The target is a NUDIX hydrolase from Butyricicoccus, and the binder is a nanobody of 119 residues.

Target sequence: MSPELIKRLTEHQPSLIGLEQCRQAAVLIPLLETPDGVQIVLEQRSPKLKHQPRDICLPGGAIEAGETPRQAAVREACEELLLRPEQIQVFGLMDVLHTNTLMLYPYAAKLTDYDMTYSTAEVERVFCVPLSFFQTQKPEQYRITLPVHPPEDFPLSRIVGGKQYQWRERREDIVFYQYQDWTIWGITAKILQAFARITR

Starting binder: QVQLVESGGGLVQAGGSLRLSCAASGYTDGIKRMGWYRQAPGKERELVAGINFLIGRIYYADSVKGRFTISRDNAKNTVYLQMNSLKPEDTAVYYCAAKLLDRFVGPYWGQGTQVTVSS

Here is the predicted structure of the unmutated complex.
């Protein structure tokens, strides 16, 4: 075994396979202290947006070059909620959500002097949900299946079984919370479910 | 869809100045920020300066504060980077980028313009 090979194996810094193909995103879980307890600030996406108009989400977006996930979460919250950075006190990184295409980093933070402001270009409205709602309400959960559709030029003849190959069925769990008339579902609901568990 | 065209790069002596411009076309109403990144050989691309069109906030990397100024021409959807007191370490390919309101779209990049600062 060559010294060069040994050196490469010994000095390798591990990463995640497929990470370079994932979108890197960060969100803020914005917390308000009120006399009635801790509230989580959520956004409804503007109906003018091309993707997921009117969906309920947390402030956030893609991590930009040269930026840490924490910096991205804070920057996006400042832009979307019209905050100054000094109004945001970050507690830390919460559980990271991953998919085949996404690494999403949620940061819990306290907001101070927040007057329910938001950018009307990106956000239709903001609202609060008590942290206790997520701590006590059991969300609905649905499992969906994702069929495999190989392209026409997929080399089935090169694999054992050929056209009869038995693809594993892919499954995805979709979480729903209903708060008043607000439906909070999908990735946002998964993040808040995991967050609520941490806070117990 | 957004197209970005950079211009203004070139060779300049240390201490000199250059002005980069970036013209945006296409779906420009959806742009919330534009900025300049740079990438030197063997290094990662880094944000140099940015301007948020919605809230007016401007960012500069520490390495360029006081020397570089980002500005925009609203009528032309054009962003400029005035680079003064240039140093050899400013040598890089400079890229214009546009970040859209919809977090699921973009970002968009220009092709880049070379800036070379001789000592």
């Amino acid at each position: 075994m060559s010294p060069e090979l040994i050196k490469r194996l010994t000095e390798h810094q591990p990463s995640l396979i497929g990470l370079e193909q994932c979108r890197q995103a960060a969100v803020l879980i914005p917390l308000l202290e009120t006399p009635d307890g801790v509230q989580i600030v959520l956004e409804q996406r503007s109906p003018k947006l091309k993707h997921q108009p009117r969906d309920i989400c947390l402030p956030g977006g893609a991590i930009e070059a040269g930026e840490t996930p924490r910096q991205a979460a804070v920057r996006e919250a400042c832009e979307e909620l019209l905050l100054r950075p000094e109004q945001i006190q970050v507690f830390g990184l919460m559980d990271v959500l991953h998919t085949n295409t996404l690494m999403l980093y949620p940061y819990a933070a306290k907001l101070t002097d927040y007057d329910m402001t938001y950018s009307t270009a990106e956000v239709e409205r903001v609202f609060c949900v008590p942290l206790s709602f997520f701590q006590t309400q059991k969300p609905e959960q649905y499992r969906i299946t994702l069929p495999v559709h190989p392209p026409e030029d997929f080399p089935l003849s090169r694999i054992v079984g050929g056209k009869q190959y038995q693809w594993r069925e892919r499954r995805e769990d979709i979480v729903f919370y209903q708060y008043q008339d607000w439906t909070i579902w999908g990735i946002t609901a998964k993040i808040l479910q995991a967050f609520a568990r941490i806070t117990r | 869809q957004v197209q970005l065209v950079e211009s203004g790069g070139g060779l300049v002596q240390a201490g000199g100045s250059l002005r980069l411009s970036c013209a945006a076309s296409g779906y420009t109403d959806g742009i919330k920020r534009m900025g300049w990144y740079r990438q030197a050989p063997g290094k990662e691309r880094e944000l140099v300066a940015g301007i948020n069109f919605l809230i007016g906030r401007i960012y500069y990397a520490d390495s360029v504060k006081g020397r570089f100024t980002i500005s925009r021409d609203n009528a032309k959807n054009t962003v400029y980077l005035q680079m003064n007191s240039l140093k050899p370490e400013d040598t890089a390919v400079y890229y214009c980028a546009a970040k859209l309101l919809d977090r699921f779209v973009g970002p968009y990049w220009g092709q880049g313009t070379q800036v070379t600062v001789s000592s």

The site on the target combines an acidic stretch of helix (Glu76, Glu79), loops carrying Glu64, Glu122, Lys50 and His51, and strands offering small or nonpolar residues such as Ala25, Gly60, Gly61 and Leu104. Numbering runs sequentially along each chain and follows no antibody scheme.

Every structure here, and every effect of a change, is computed rather than measured. Each step alters the incumbent, meaning the best binder design so far, and is compared with it.

## Step 1: Position 52

Asn52, in CDR2, only grazes target Glu79. Before we order leucine in place of Asn52, does it hurt binding?

Prediction: No, it is essentially neutral, and the incumbent stays. Leucine rests against Glu79, and binder Lys99 gains a salt bridge to target Glu64, but these added contacts bring no evident advantage.

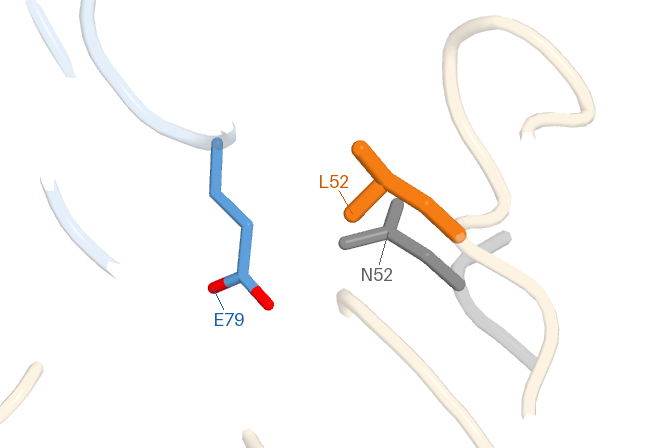
Leucine (orange) in place of Asn52 (gray), with target Glu79 (blue). These views use one predicted model apiece and draw its polar contacts as dashes; a bond that most other predictions lack is treated as absent in the text.

## Step 2: Position 104

Phe104, in CDR3, lies against target Arg45, His51 and Gln52. What verdict would you give methionine in place of Phe104?

Prediction: Neutral; modelled binding is flat, so phenylalanine stays. Methionine keeps only the His51 contact, which suggests that another large nonpolar side chain can serve at this stage.

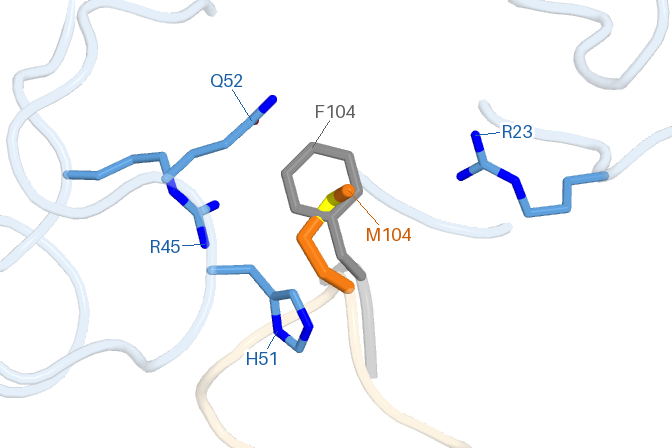
Methionine in place of Phe104, with target Arg23, Arg45, His51 and Gln52.

## Step 3: Position 57

Arg57, in CDR2, hydrogen-bonds to the backbone of target Leu83. Is the variant with tyrosine in place of Arg57 predicted to bind better?

Prediction: No, it is predicted to be worse, and it has no reliable bound arrangement. Tyrosine probably cannot reproduce the way arginine's long, flexible side chain reaches that backbone.

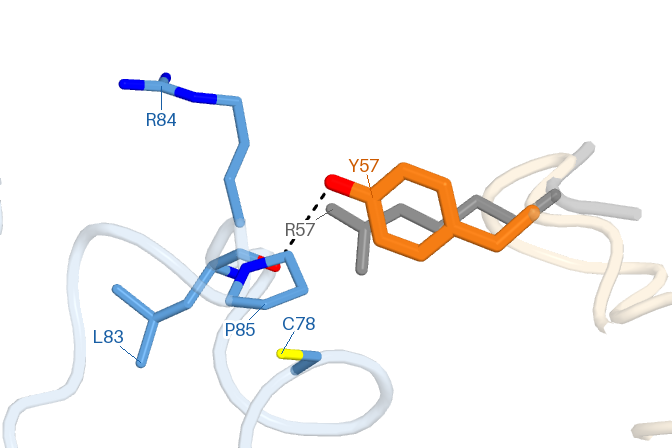
Tyrosine in place of Arg57, with target Cys78, Leu83, Arg84 and Pro85.

## Step 4: Position 30

Gly30, in CDR1, makes no consistent contact with the target. Would aspartate in place of Gly30 hurt binding?

Prediction: No, it is expected to help, and Asp30 joins the incumbent. Aspartate makes no lasting contact either, so the contacts do not explain the gain.

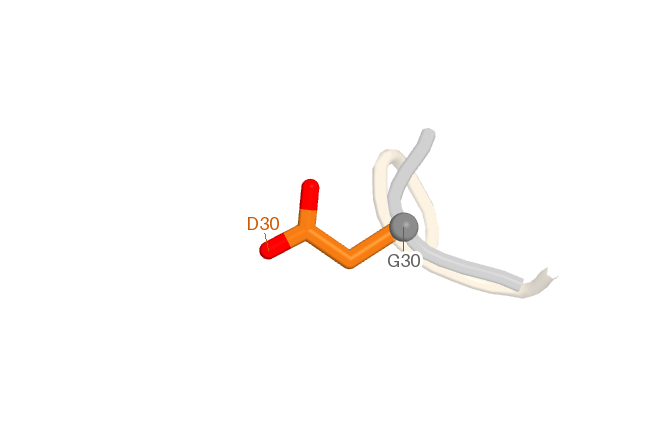
Aspartate in place of Gly30, with no target residue near enough to draw.

## Step 5: Position 103

Arg103, in CDR3, hydrogen-bonds to the backbone of target Leu58 and Gly60, lies along Gly60 and Gly61, and pairs with Glu80, though the target's positive Arg45 is close. How would you judge histidine in place of Arg103?

Prediction: Strongly unfavourable; computed binding falls sharply. The binder cannot be placed with confidence, plausibly because histidine is too short for those hydrogen bonds and is mostly uncharged.

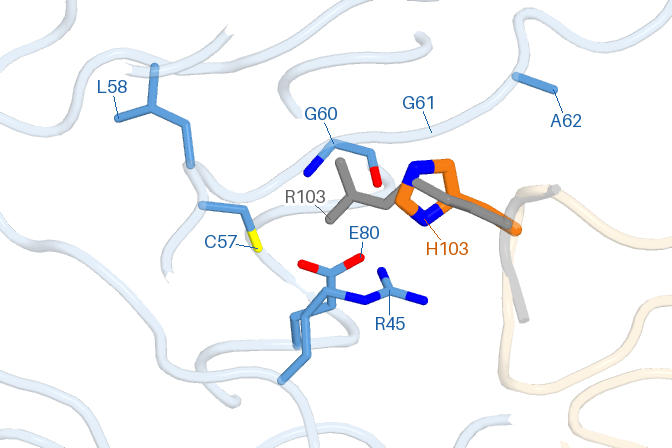
Histidine in place of Arg103, with target residues including Arg45, Leu58, Gly60 and Glu80.

## Step 6: Position 33

Arg33, in CDR1, forms salt bridges with target Glu64 and Glu79, near the like charge of target Arg75. Does serine in place of Arg33 make a better binder?

Prediction: No, it is predicted to be far worse, with no dependable placement. Losing the salt bridges seems to outweigh any relief from repulsion.

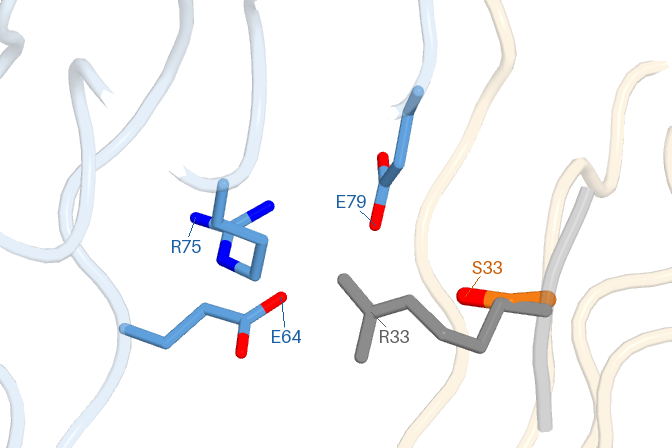
Serine in place of Arg33, with target Glu64, Arg75 and Glu79.

## Step 7: Position 101

Leu101, in CDR3, sits against target Ala121 and Glu122. Before arginine in place of Leu101 goes on the order sheet, does it harm binding?

Prediction: Yes, modelled binding suffers badly, and no convincing complex forms. A nearby glutamate does not guarantee a salt bridge, and this spot may need leucine's compact nonpolar shape.

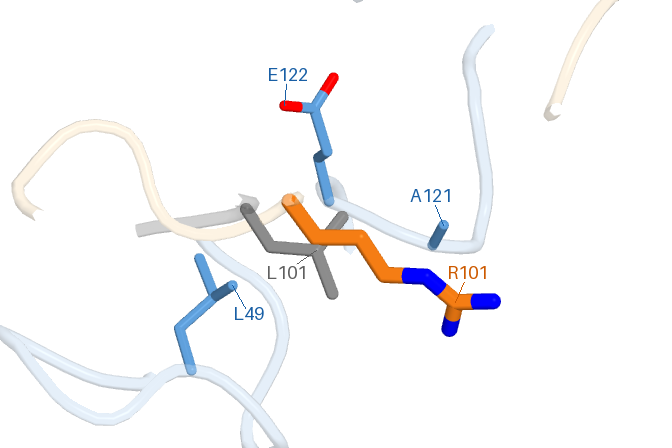
Arginine in place of Leu101, with target Leu49, Ala121 and Glu122.

## Step 8: Position 32

Lys32, in CDR1, makes salt bridges with target Glu76, Glu79 and Glu122. What is your verdict on histidine in place of Lys32?

Prediction: Very unfavourable; expected binding drops steeply, and the binder's position becomes uncertain. This acidic cluster probably needs the reach and full positive charge that histidine lacks.

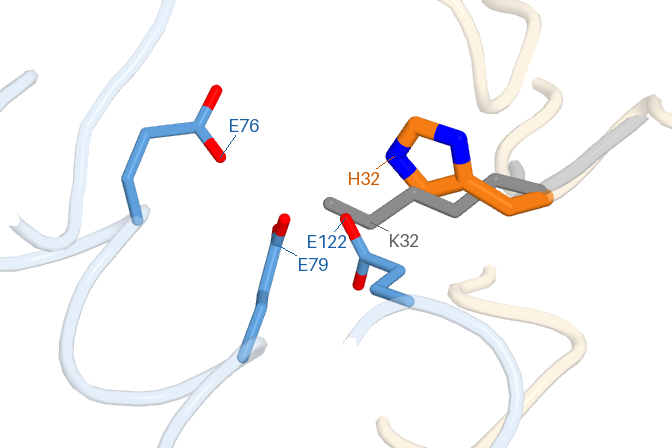
Histidine in place of Lys32, laid onto the earlier design's pose, with target Glu76, Glu79 and Glu122.

## Step 9: Position 102

Asp102, in CDR3, forms a salt bridge with target Arg45 and hydrogen-bonds to target His51 and the backbone of Lys50 and His51. Is phenylalanine in place of Asp102 predicted to give the better binder?

Prediction: Yes, far better, and this becomes the incumbent. Phenylalanine leans on His51. Binder Asp30 now forms a salt bridge with target Lys50, and binder Leu54 meets target Glu122, while binder Arg103 loses its packing against target Gly60 and Gly61 and its bridge to Glu80. The interface appears to resettle, so the gain may extend beyond the ring's own contact.

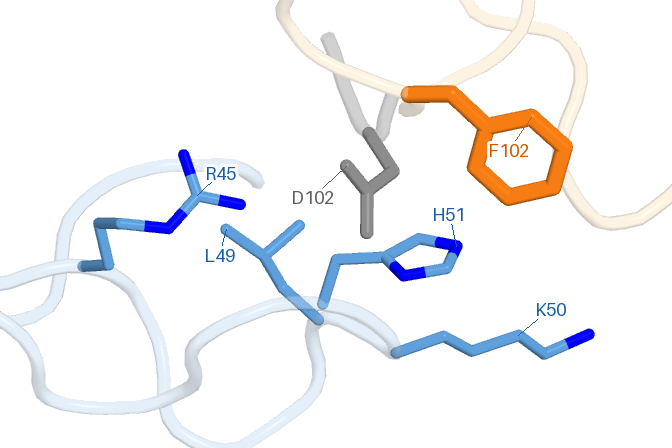
Phenylalanine in place of Asp102, with target Arg45, Leu49, Lys50 and His51.

## Step 10: Positions 57, 103 and 104

Binder Arg57 now bonds to the target backbone at Cys78 and Leu83, and binder Arg103 at Leu58, Gly60 and Ala62. Binder Phe104 nestles among target Ala25, Gly61, Leu102 and Leu104. Does it hurt to put isoleucine in place of Arg57, tyrosine in place of Arg103 and valine in place of Phe104?

Prediction: Yes, computed binding suffers greatly, leaving no trustworthy pose. Blame cannot be divided, although replacing either arginine alone has already proved costly.

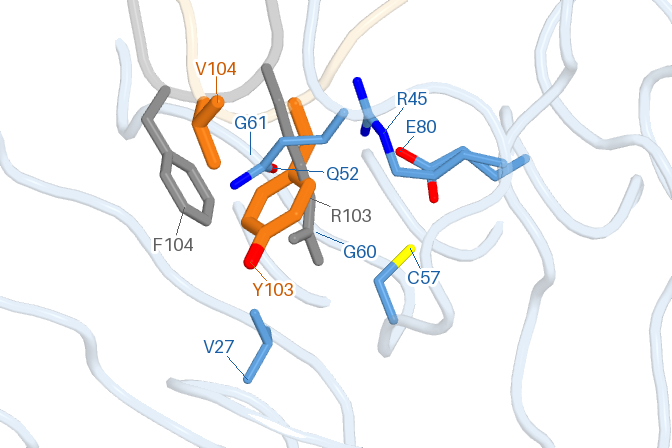
Tyrosine in place of Arg103 and valine in place of Phe104, with target residues including Val27, Arg45, Cys57 and Gly61.

## Step 11: Positions 54, 102 and 107

In CDR2, Leu54 contacts target Ala121 and Glu122. In CDR3, Phe102 meets target His51, while Pro107 just brushes target Glu64. How would you rate valine in place of Leu54, tyrosine in place of Phe102 and leucine in place of Pro107?

Prediction: Favourable; modelled binding goes up, and all three enter the incumbent. Valine keeps only Ala121, tyrosine covers target Lys50 as well as His51, and leucine settles against Glu64. Fuller CDR3 packing may be responsible, but no single change can take the credit.

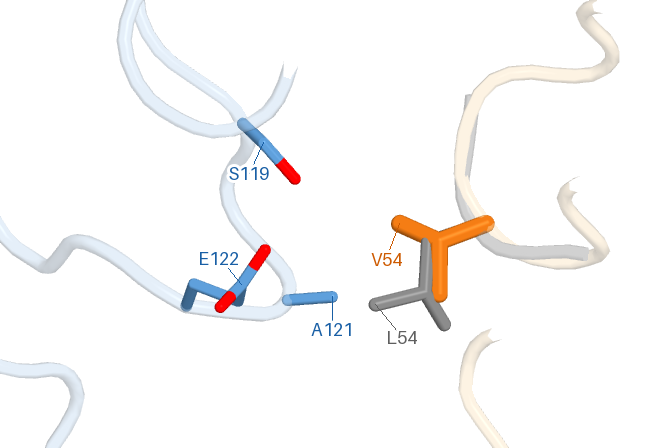
Valine in place of Leu54, with target Ser119, Ala121 and Glu122.

## Step 12: Position 106

Gly106, in CDR3, lightly touches target Ala62. Is the design with glutamate in place of Gly106 the better binder?

Prediction: No, it is predicted to be much worse. Glutamate finds no steady partner, and binder Phe104 loses contact with target Leu102. The loop may depend on glycine's small size or flexibility.

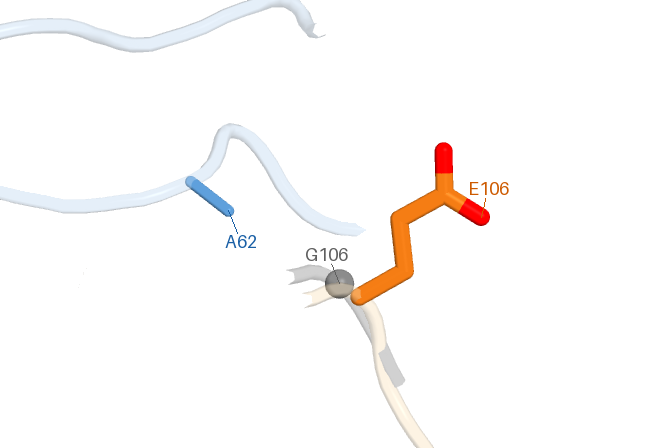
Glutamate in place of Gly106, with target Ala62.

## Step 13: Positions 101, 102 and 107

In CDR3, Leu101 lies against target Leu49 and Glu122, Tyr102 against target Lys50 and His51, and Leu107 against target Glu64. Would valine in place of Leu101, serine in place of Tyr102 and histidine in place of Leu107 damage binding?

Prediction: Yes, expected binding suffers severely, with no clear docking position. Smaller or more polar side chains probably remove too much packing, though their separate effects are unknown.

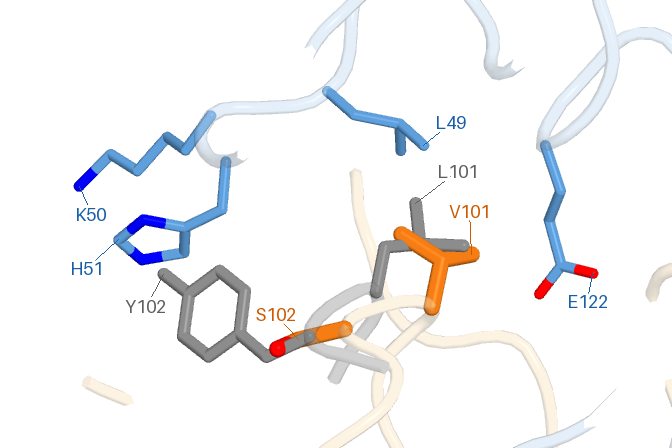
Valine in place of Leu101 and serine in place of Tyr102, with target Leu49, Lys50, His51 and Glu122.

## Step 14: Position 99

Lys99, in CDR3, only skims target Ala62, Glu64 and Glu76. What verdict does tryptophan in place of Lys99 deserve?

Prediction: Highly unfavourable; computed binding goes far down, and the complex is poorly defined. Even with so little contact, lysine may complement the acidic surroundings, and a bulky ring may not fit.

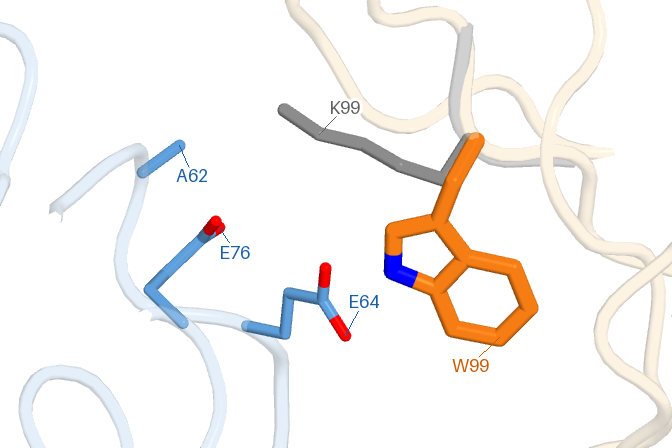
Tryptophan in place of Lys99, laid onto the earlier design's pose, with target Ala62, Glu64 and Glu76.

## Step 15: Positions 55, 102 and 107

Ile55, in CDR2, presses on target Glu79 and Leu82. Binder Tyr102 covers target Lys50 and His51, and binder Leu107 meets target Glu64. Do valine in place of Ile55, phenylalanine in place of Tyr102 and methionine in place of Leu107 make a better binder?

Prediction: No, it is predicted to be far worse. Phenylalanine and methionine keep the same partners, but valine hardly reaches Leu82. Binder Arg57 loses its hydrogen bonds to the target backbone, and framework Tyr37 leaves target Ala65. Loosening around CDR2 is a plausible cause, though no change is tested alone.

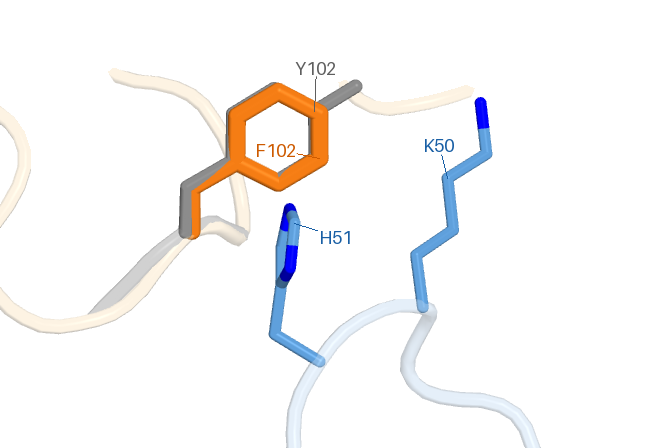
Phenylalanine in place of Tyr102, with target Lys50 and His51.

## Step 16: Position 33

Binder Arg33 still bridges target Glu64 and Glu79. Before we order phenylalanine in place of Arg33, does it cost any binding?

Prediction: Yes, modelled binding suffers heavily, and no credible pose emerges. Since both a ring and a small serine fare badly here, positive charge is the likely requirement.

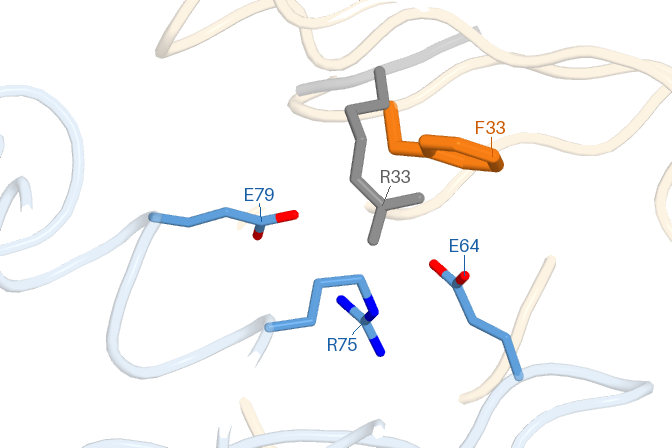
Phenylalanine in place of Arg33, with target Glu64, Arg75 and Glu79.

## Step 17: Position 107

Binder Leu107 rests on target Glu64. How would you judge serine in place of Leu107?

Prediction: Unfavourable; expected binding goes down. Serine scarcely reaches Glu64, suggesting that leucine's nonpolar bulk is useful even against a charged residue, whose side chain also offers hydrocarbon surface.

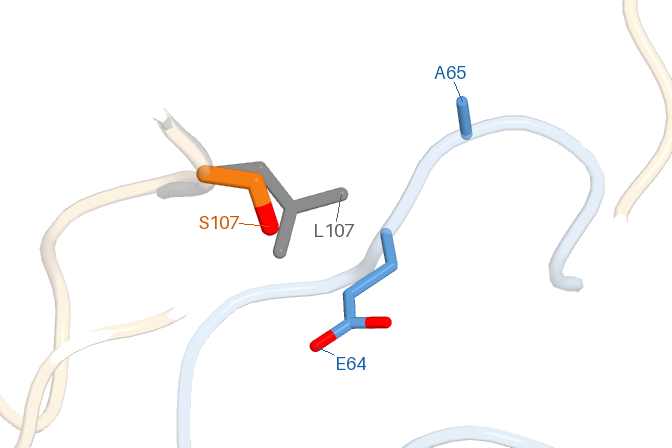
Serine in place of Leu107, with target Glu64 and Ala65.

## Step 18: Positions 52, 99 and 104

Binder Asn52 grazes target Glu79, and binder Lys99 brushes target Ala62, Glu64 and Glu76. Binder Phe104 occupies the patch formed by target Ala25, Gly61, Leu102 and Leu104. Is binding predicted to improve with proline in place of Asn52, arginine in place of Lys99 and threonine in place of Phe104?

Prediction: No, it is far worse, with no secure placement. Threonine may underfill the patch, proline may distort CDR2, or arginine may crowd its neighbours; this step cannot distinguish them.

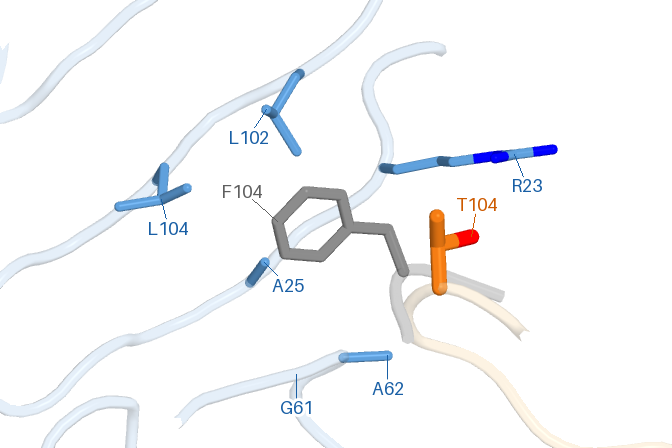
Threonine in place of Phe104, laid onto the earlier design's pose, with target residues including Ala25, Gly61, Leu102 and Leu104.

## What the target wants

The best design is the incumbent from step 11, carrying Asp30, Val54, Tyr102 and Leu107. It is predicted to bind far better than the start, with a confidently modelled interface.

Final binder: QVQLVESGGGLVQAGGSLRLSCAASGYTDDIKRMGWYRQAPGKERELVAGINFVIGRIYYADSVKGRFTISRDNAKNTVYLQMNSLKPEDTAVYYCAAKLLYRFVGLYWGQGTQVTVSS

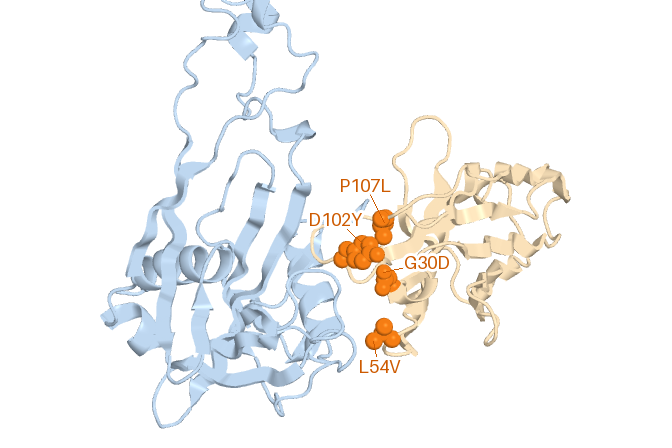
The final complex, with the target pale blue, the binder pale orange and side chains that differ from the start as orange spheres.

The predictions favour long, positive side chains at binder positions 32 and 33, facing target Glu64, Glu76, Glu79 and Glu122. They also favour arginines at binder positions 57 and 103, where they hydrogen-bond to the target backbone.

Around these anchors they favour packing: an aromatic ring at binder position 102 against target Lys50 and His51, and leucines at binder positions 101 and 107. A large nonpolar side chain at binder position 104 and isoleucine at 55 also look useful, though the losses there come only from combined changes. Binder Asp30 helps even before it has a steady partner.

The predictions argue against removing the positive anchors, trimming the packing side chains, or introducing arginine at binder position 101, glutamate at 106 or tryptophan at 99. Those last two positions hardly touch the target, yet light contact does not make them free to change.